# Reshaping a nanobody against an ABC transporter ATP-binding protein

The target is an ABC transporter ATP-binding protein from Bacilli: MSAIIELKDVNLAYTASQTTALEDVNLVIPRGSRTAIVGPNGAGKSSLFKVILGLEKPDTGQVRLLGQEAGLERLIAQKVAYIPQSSQVNWQFPATVFEIVLMGRFAHSKGMFRRPTKADRQIVEQALERLKIADLRHRQIDQLSGGQRQRVFLARALAQEAELYLMDEPLAGIDQATEIMIMDMLKEFQCEGKTSIVIHHDLTTLDAYFDHLVWLHKHVIDSGPMDETLTSENYQATYGIGNGLFLGNAKGGSHV

The starting nanobody, numbered sequentially along its chain: EVQLVESGGGLVQPGGSLTLSCAASGFISNTLGMAWYRQAPGKKRELVAGISLLGVTRYDDSVKGRFTISRDNAKNSVYLQMNSLRAEDTAVYYCARVYLDILNELKEVWGQGTLVTVSS

Backbone model:
């Protein structure tokens, strides 16, 4: 079983805010997994994604991505897709649905222009059909509902044909139909040998949606297969004992 | 490396016309299109007109019917035709390339700007 991400002794602090974001992070994420990352606000989940995306350089430690430690900027641009939380985008510019999804074919690479091919256009059309937004292809993004906009981001990620998909709270604030589409898409990615990593907050759906779990609170509390890792001990170590949540009994190992 | 060079600004009387040009060199993948912004003294920079990668246009309400954005893909150039100019159109006009970053936030690469003054 090969790893798609390997972090060794990764540390990150934001000197300006005097905030420690990541402490001695050691993490291996299996290739072909559907991995959830969970933890309280301030646990370093977003900082971890920024390290993986090359947006933050760790103070110390090693990052290996897709089996490589060097050339990561180009590798990320070509092989990694990121899906933001849906509410974070300014859409005043007149971008159509088709144009946004087409951007997935151009990858996050600087310095190279690439004209869309006939195959690129076909991939875009298939992505639009898959997410049931083909009838919206000429609409401007600011004319869409939040759920429709999220489907546009998903279609762009489909069109990118990445090997690793990072999703930041993709299920927060969206409708149930779109949630089902997202989770079905992650299963299909897995069948194709692709990997997905999701920052996720609803602990009651972990077992249903993911097969690998990471408990994060500045460092990795535990990580592994969902059925071995979803335990009340890990919940308490990650979130603290004082909450008394009944969710500690709903999923996971031998708890009563 | 993308570079944007504006030209065509100047002094013009109310009711007059002016054509702004923006020559772009280089190209960044992930480009959504080109836009004209303006900034009057003491005010925030505001979108005036945009043209997407595939040619869709949008205008601020204050300029609809008076301004026309266009482009020439062969010359990698974007134009803003400004007609029926008013004193309130006085500003520095900036050409911008609009793109999405890796976090899918809209970002701009700016030119140096060209001054348009509408006065008697």
């Amino acid at each position: 079983m090969s790893a798609i991400i390997e972090l060794k002794d990764v540390n990150l602090a934001y000197t300006a805010s005097q905030t420690t974001a990541l402490e001695d992070v050691n993490l291996v994420i299996p290739r072909g997994s559907r991995t959830a990352i969970v933890g309280p606000n301030g646990a370093g989940k977003s900082s971890l994604f920024k390290v993986i995306l090359g947006l933050e350089k760790p103070d110390t430690g090693q990052v290996r991505l897709l089996g490589q430690e060097a050339g990561l900027e180009r590798l990320i641009a070509q092989k990694v897709a990121y899906i933001p939380q849906s509410s974070q985008v300014n859409w005043q510019f007149p971008a159509t649905v088709f144009e946004i999804v087409l951007m997935g074919r151009f990858a996050h690479s600087k310095g190279m222009f690439r004209r869309p091919t006939k195959a690129d256009r076909q991939i875009v059309e298939q992505a639009l059909e898959r997410l049931k937004i083909a009838d919206l292809r000429h609409r401007q993004i600011d004319q869409l509902s939040g759920g429709q906009r999220q489907r546009v981001f998903l279609a762009r990620a489909l069109a990118q044909e990445a090997e690793l998909y990072l999703m930041d709270e993709p299920l927060a604030g969206i409708d149930q139909a779109t949630e089902i589409m997202i989770m079905d898409m992650l299963k299909e990615f897995q069948c194709e040998g692709k990997t997905s990593i999701v920052i996720h907050h609803d602990l009651t759906t972990l077992d249903a949606y993911f097969d690998h779990l990471v408990w994060l609170h500045k460092h990795v509390i535990d990580s592994g297969p969902m059925d071995e890792t979803l335990t009340s001990e890990n919940y308490q170590a990650t979130y603290g004992i004082g909450n008394g949540l009944f969710l500690g009994n709903a999923k996971g190992g031998s708890h009563v | 490396e993308v570079q944007l060079v504006e030209s065509g600004g100047g002094l013009v009387q109310p009711g007059g016309s002016l054509t702004l040009s923006c020559a772009a060199s280089g190209f960044i993948s992930n480009t959504l299109g080109m836009a004209w912004y303006r900034q009057a003294p003491g005010k925030k920079r505001e979108l005036v007109a945009g043209i997407s990668l595939l040619g869709v246009t949008r205008y601020d309400d204050s300029v609809k019917g008076r301004f026309t954005i266009s482009r020439d893909n062969a010359k990698n150039s974007v134009y803003l035709q400004m007609n029926s100019l008013r004193a309130e159109d006085t500003a520095v006009y900036y050409c911008a390339r609009v793109y999405l970053d890796i976090l899918n936030e809209l970002k701009e690469v700016w030119g140096q700007g060209t001054l348009v003054t509408v006065s008697s």

All structures and outcomes here are computed predictions, and none has been tested by experiment.

## CDR1, CDR2 and the surface around target F93

The first mutant is F27L+G50I+R58S. Binder F27 rests on target F113, while G50 only grazes target F93 and P94. Binder R58 lies against target P94, hydrogen-bonds to the Q92 backbone and forms a salt bridge with D142.

The predicted verdict is a loss, so the starting sequence remains the working design. I50 fits against target F93 and P94, but L27 and S58 find no lasting partner. The new packing probably cannot repay what the other two swaps remove.

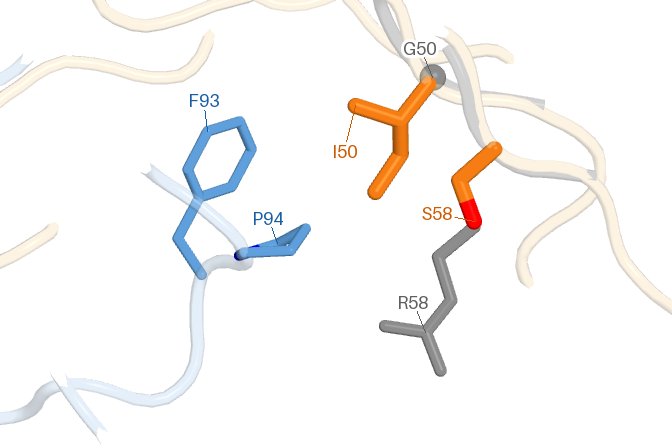
R58S and G50I near target F93 and P94, with the old binder overlaid on the new pose, old side chains gray, new ones orange and target residues blue. Only one of the repeated predictions is pictured each time, with dashes for its possible hydrogen bonds; the description keeps to bonds found in a majority of the models.

Next comes S52V+L54V+T57Q+L106I. Binder S52 and the L54 backbone both hydrogen-bond to target E99, and L54 also leans on target F98 and E99. Binder T57 skims target P94 and Q140, and L106 meets target W91.

Modeling suggests that the binder loses affinity. It shifts position: V52 meets target F93 and E99, V54 moves to P116, I106 keeps W91 and Q57 holds nothing. Both bonds to E99 disappear, a plausible cause, since valine lacks serine's hydroxyl.

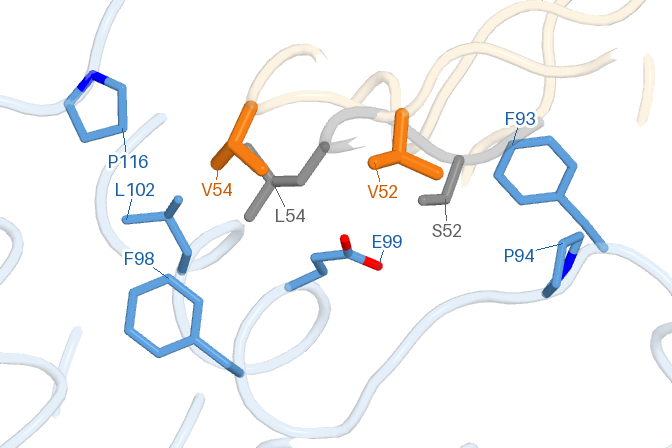
L54V and S52V with target F93, F98, E99 and P116.

R58K alone alters the arginine that reaches target Q92, P94 and D142. After this swap, predicted affinity is about the same, and the working design keeps arginine. Lysine retains Q92 and P94 but drops the D142 salt bridge, which therefore seems dispensable.

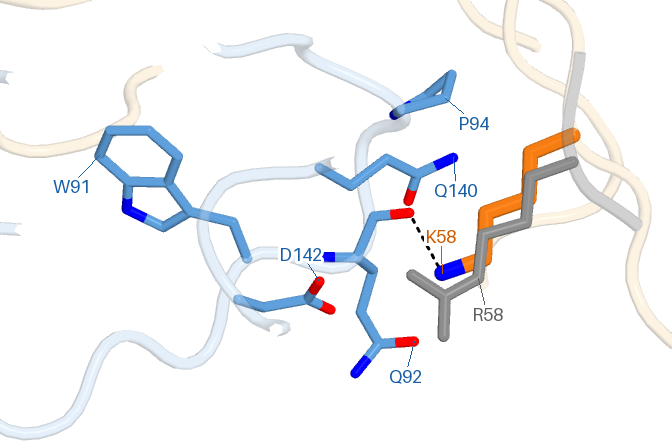
R58K beside target Q92, P94 and D142.

L32V+S52N+R58H changes that arginine, the serine bonded to target E99, and binder L32, which nestles among target F93, A95 and M103.

Following these swaps, the binder is expected to bind far more weakly. In a shifted pose, V32 reaches only target M103 and H58 only P94. N52 still bonds to target E99, but the binder's L54 backbone no longer does. Shortening L32 may underfill a hydrophobic patch, though its effect is not isolated.

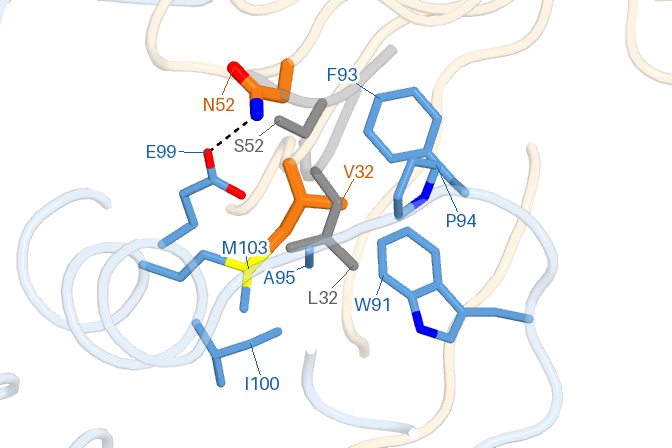
L32V and S52N among target F93, A95, E99 and M103.

## CDR3 near target R156

N104G removes a side chain from a residue that hydrogen-bonds to target R156 and the Y82 backbone and sits against P84 and F153. This mutant is predicted to bind better, and it becomes the working design.

G104 merely brushes target F153 and R156. Elsewhere, binder L32 gains target E99 and binder V56 loses target T96. These contacts do not explain the gain. Glycine may relieve loop strain, or avoid the cost of burying a polar group.

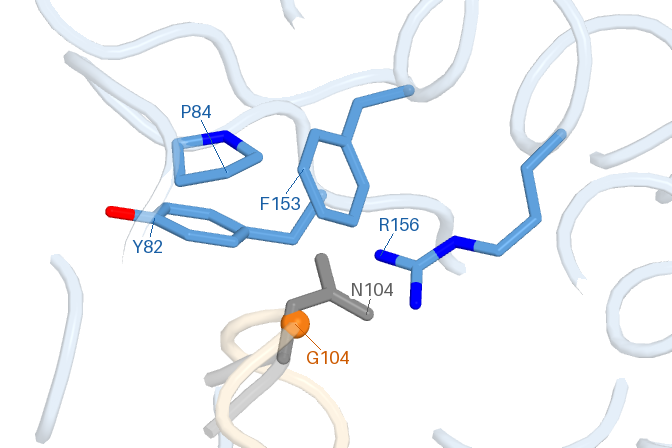
N104G with target Y82, P84, F153 and R156.

## The edges of the interface

In N30I+V56W+E108R, all three original residues do little. Binder N30 grazes target M103 and F106, V56 skims target P94, T96 and E99, and E108 has no stable partner.

The computed verdict is a gain, and all three swaps are carried forward. I30 settles against target F106 and R114, W56 covers target T96 and H138, and R108 hydrogen-bonds to the target W91 backbone. Each puts an underused position to work, so any of them could contribute.

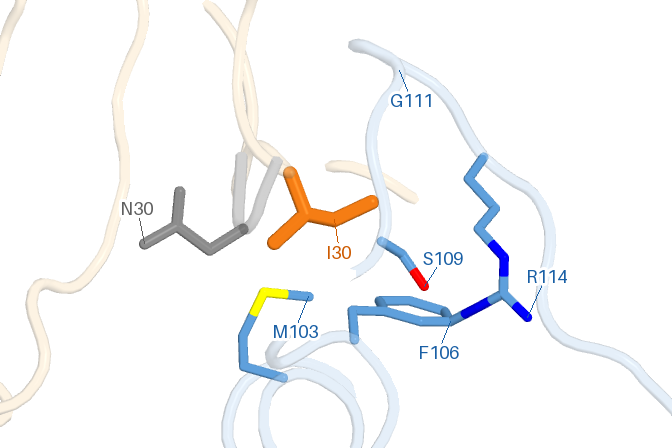
N30I near target M103, F106 and R114.

S29F+T31D+L54E+W56N follows. Binder S29 brushes target S109 and G111, and T31 touches target M112. Binder L54 lies on target F98, E99 and P116, and W56 on target T96 and H138.

The model indicates that affinity falls. F29 finds no partner, D31 leaves target M112 and N56 loses target H138. E54 gains a salt bridge to target R121 but gives up F98 and P116. A new charge pair apparently cannot replace this much packing.

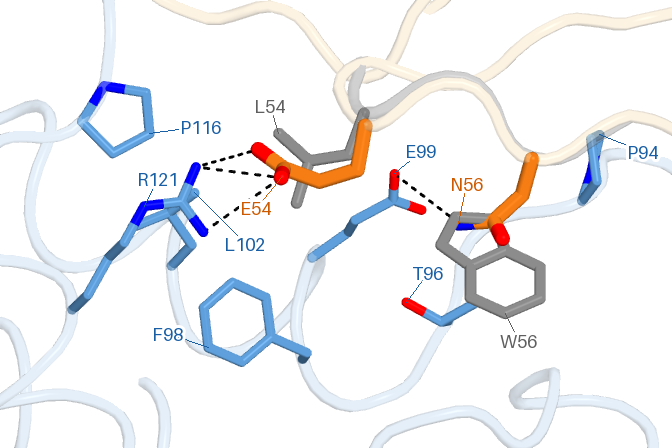
L54E and W56N with target T96, F98, E99, P116 and R121.

I28T replaces an isoleucine lying against target M112. Afterward, modeled affinity is essentially unchanged, and the swap is set aside. T28 only skims target K110, but binder F27 picks up target G111 and M112, and binder S29 forms a backbone hydrogen bond with G111. The neighbors seem to compensate.

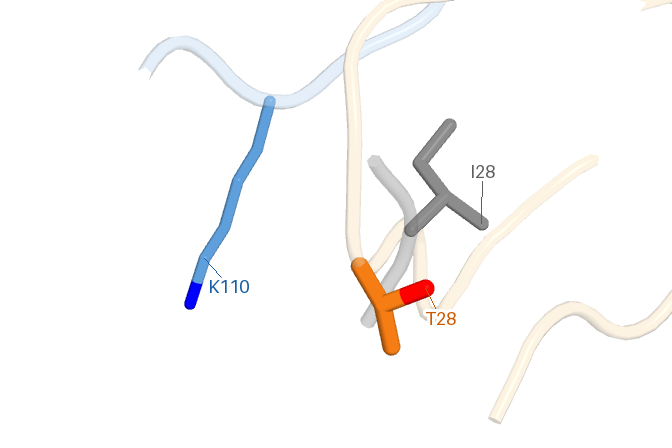
I28T near target K110, with the old binder overlaid on the new pose.

## Facing target F93 and P94

G50M+I51W+S52R+T57D alters four CDR2 positions. Binder G50 and I51 lightly touch target F93 and P94, and T57 grazes target P94 and Q140. Binder S52 sits on target P94 and bonds to E99.

Following these swaps, predicted binding is far weaker. No reliable pose emerges, so there are no new contacts to read. Three bulkier side chains may crowd the interface or distort the loop.

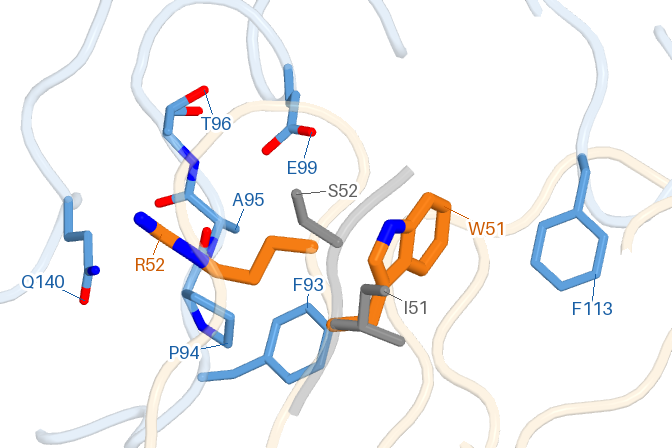
S52R and I51W overlaid on the earlier design's pose, near target F93, P94 and E99.

R58K returns, with the arginine now touching target Q92 and P94, hydrogen-bonding to Q140 and pairing with D142. The mutant is expected to bind about as well, and the working design stands. K58 keeps only P94, again suggesting that the polar contacts add little, perhaps because water competes for them.

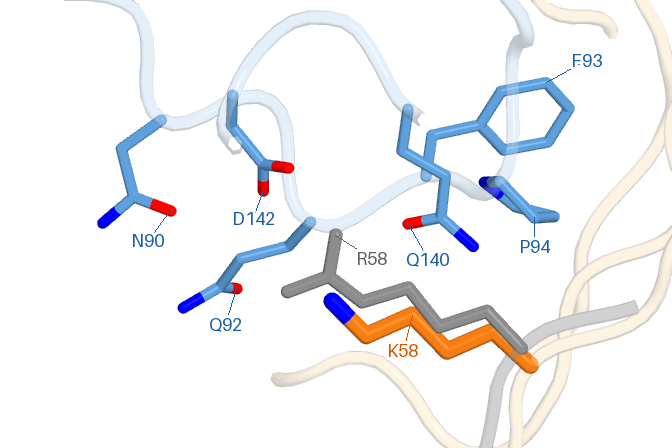
R58K with target Q92, P94, Q140 and D142.

L32F+R58K+R108Y adds two swaps to that one. Binder L32 contacts target F93, A95, E99 and M103, and R108 bonds to the target W91 backbone.

The predicted verdict is a loss. F32 adds target I100, K58 holds only P94, and Y108 loses the backbone bond, just grazing F93. Since R58K alone is neutral, the likelier causes are crowding by F32 or the missing R108 bond.

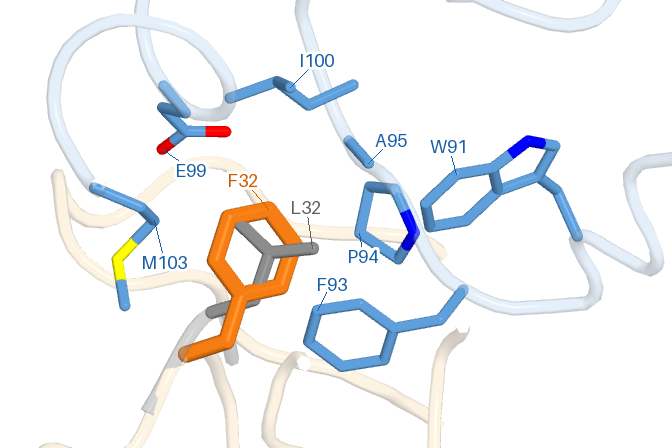
L32F among target F93, A95, E99, I100 and M103.

## The CDR3 and CDR1 flanks

I102M changes a residue resting on target L53 and L55. Modeling suggests that the binder retains its affinity, and isoleucine stays. M102 keeps target L53 and exchanges L55 for I76, apparently an even hydrophobic trade.

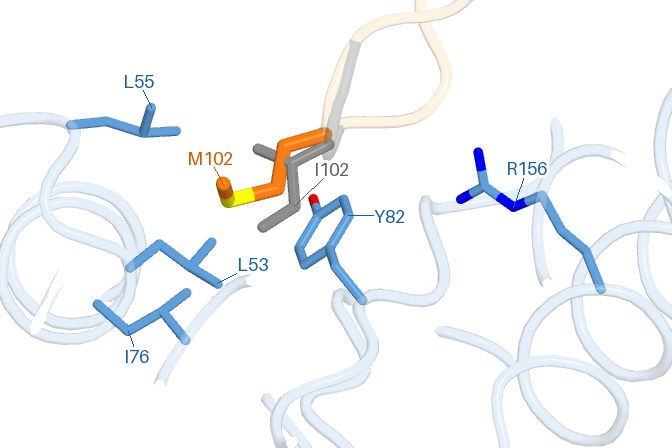
I102M beside target L53, L55 and I76.

M34F+L54H+I102F changes the same isoleucine, along with binder M34, which touches target M112 and F113, and binder L54, which covers target F98, E99 and P116.

After these swaps, computed affinity is much lower. F102 meets target L53 and I76, and its backbone bonds to R156. H54 adds a hydrogen bond to target E99 but loses F98 and P116. F34 leaves both former partners, and binder A24, I28 and T31 also release target M112. Lost packing probably outweighs the added bonds.

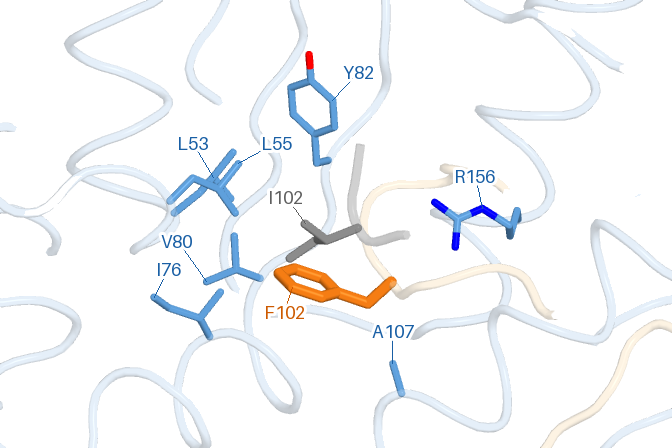
I102F with target L53, L55, I76 and R156.

I28T+R58K+D101G+L106P spans all three loops. Binder I28 touches target M112, and R58 reaches target Q92, P94, Q140 and D142. The binder's D101 backbone bonds to target R156, and L106 rests on target W91.

Following these swaps, the binder is predicted to bind more strongly, and it becomes the working design. P106 contacts both target Q88 and W91, K58 keeps P94, and T28 and G101 make only glancing contact. Binder Y37 gains a bond to the target Q92 backbone. I28T and R58K are each neutral alone, so glycine and proline may help by reshaping CDR3, though neither is tested separately.

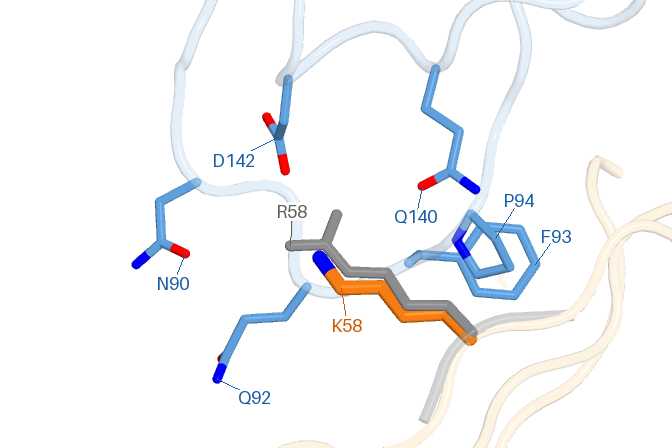
R58K in this mutant, beside target Q92, P94, Q140 and D142.

F27I replaces a ring that now lies on target M112. This mutant binds about the same in the model and is not kept. I27 touches target G111 instead, suggesting that the ring is not essential.

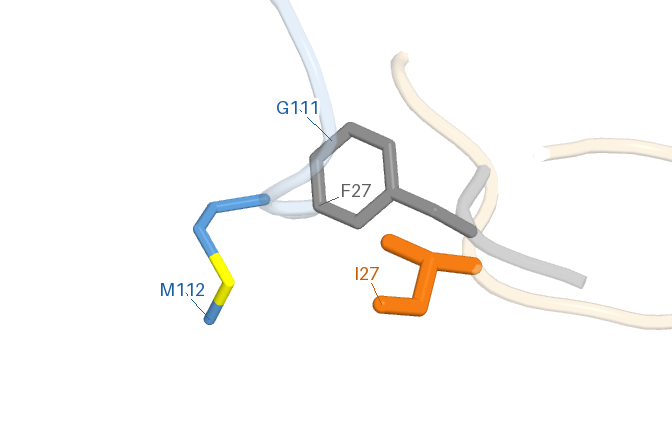
F27I near target G111 and M112.

## The whole interface

The best design carries I28T+N30I+V56W+R58K+D101G+N104G+L106P+E108R and is predicted to bind far better than the start, with a confidently modeled interface.

Its sequence: EVQLVESGGGLVQPGGSLTLSCAASGFTSITLGMAWYRQAPGKKRELVAGISLLGWTKYDDSVKGRFTISRDNAKNSVYLQMNSLRAEDTAVYYCARVYLGILGEPKRVWGQGTLVTVSS

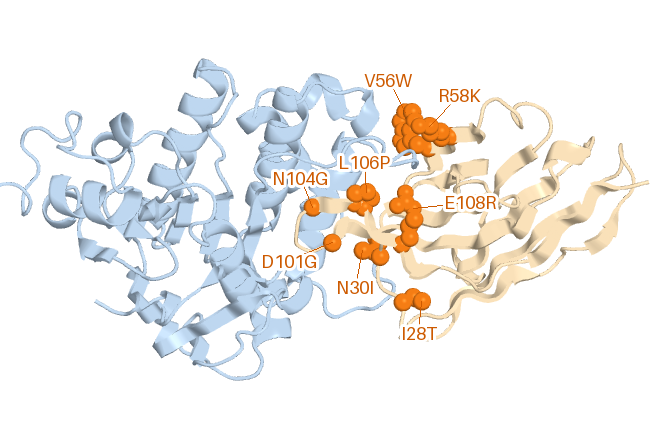
The final complex, with the target pale blue, the binder pale orange and side chains that differ from the start as orange spheres.

The predictions favor a hydrophobic center, with binder L32, A35 and V98 around target F93. Beside it, they favor a small hydrogen-bonding serine at binder position 52 and leucine at 54, which covers target F98 while both residues bond to E99.

At the edges, the favored combination places binder I30 on target F106, W56 on target T96 and H138, and R108 at the target W91 backbone. In CDR3, it keeps hydrophobic residues at 102 and 103 against target L53, L55 and Y82, and includes G101 with P106. Glycine at 104 is the only predicted gain traced to a single swap. Binder position 58 accepts arginine or lysine, and positions 27 and 28 tolerate some change.

The predictions disfavor mutants that resize binder L32, replace L54 or load positions 50 to 52 with bulk, although each warning comes from combined swaps. They also argue against giving up hydrophobic packing for an extra salt bridge or hydrogen bond.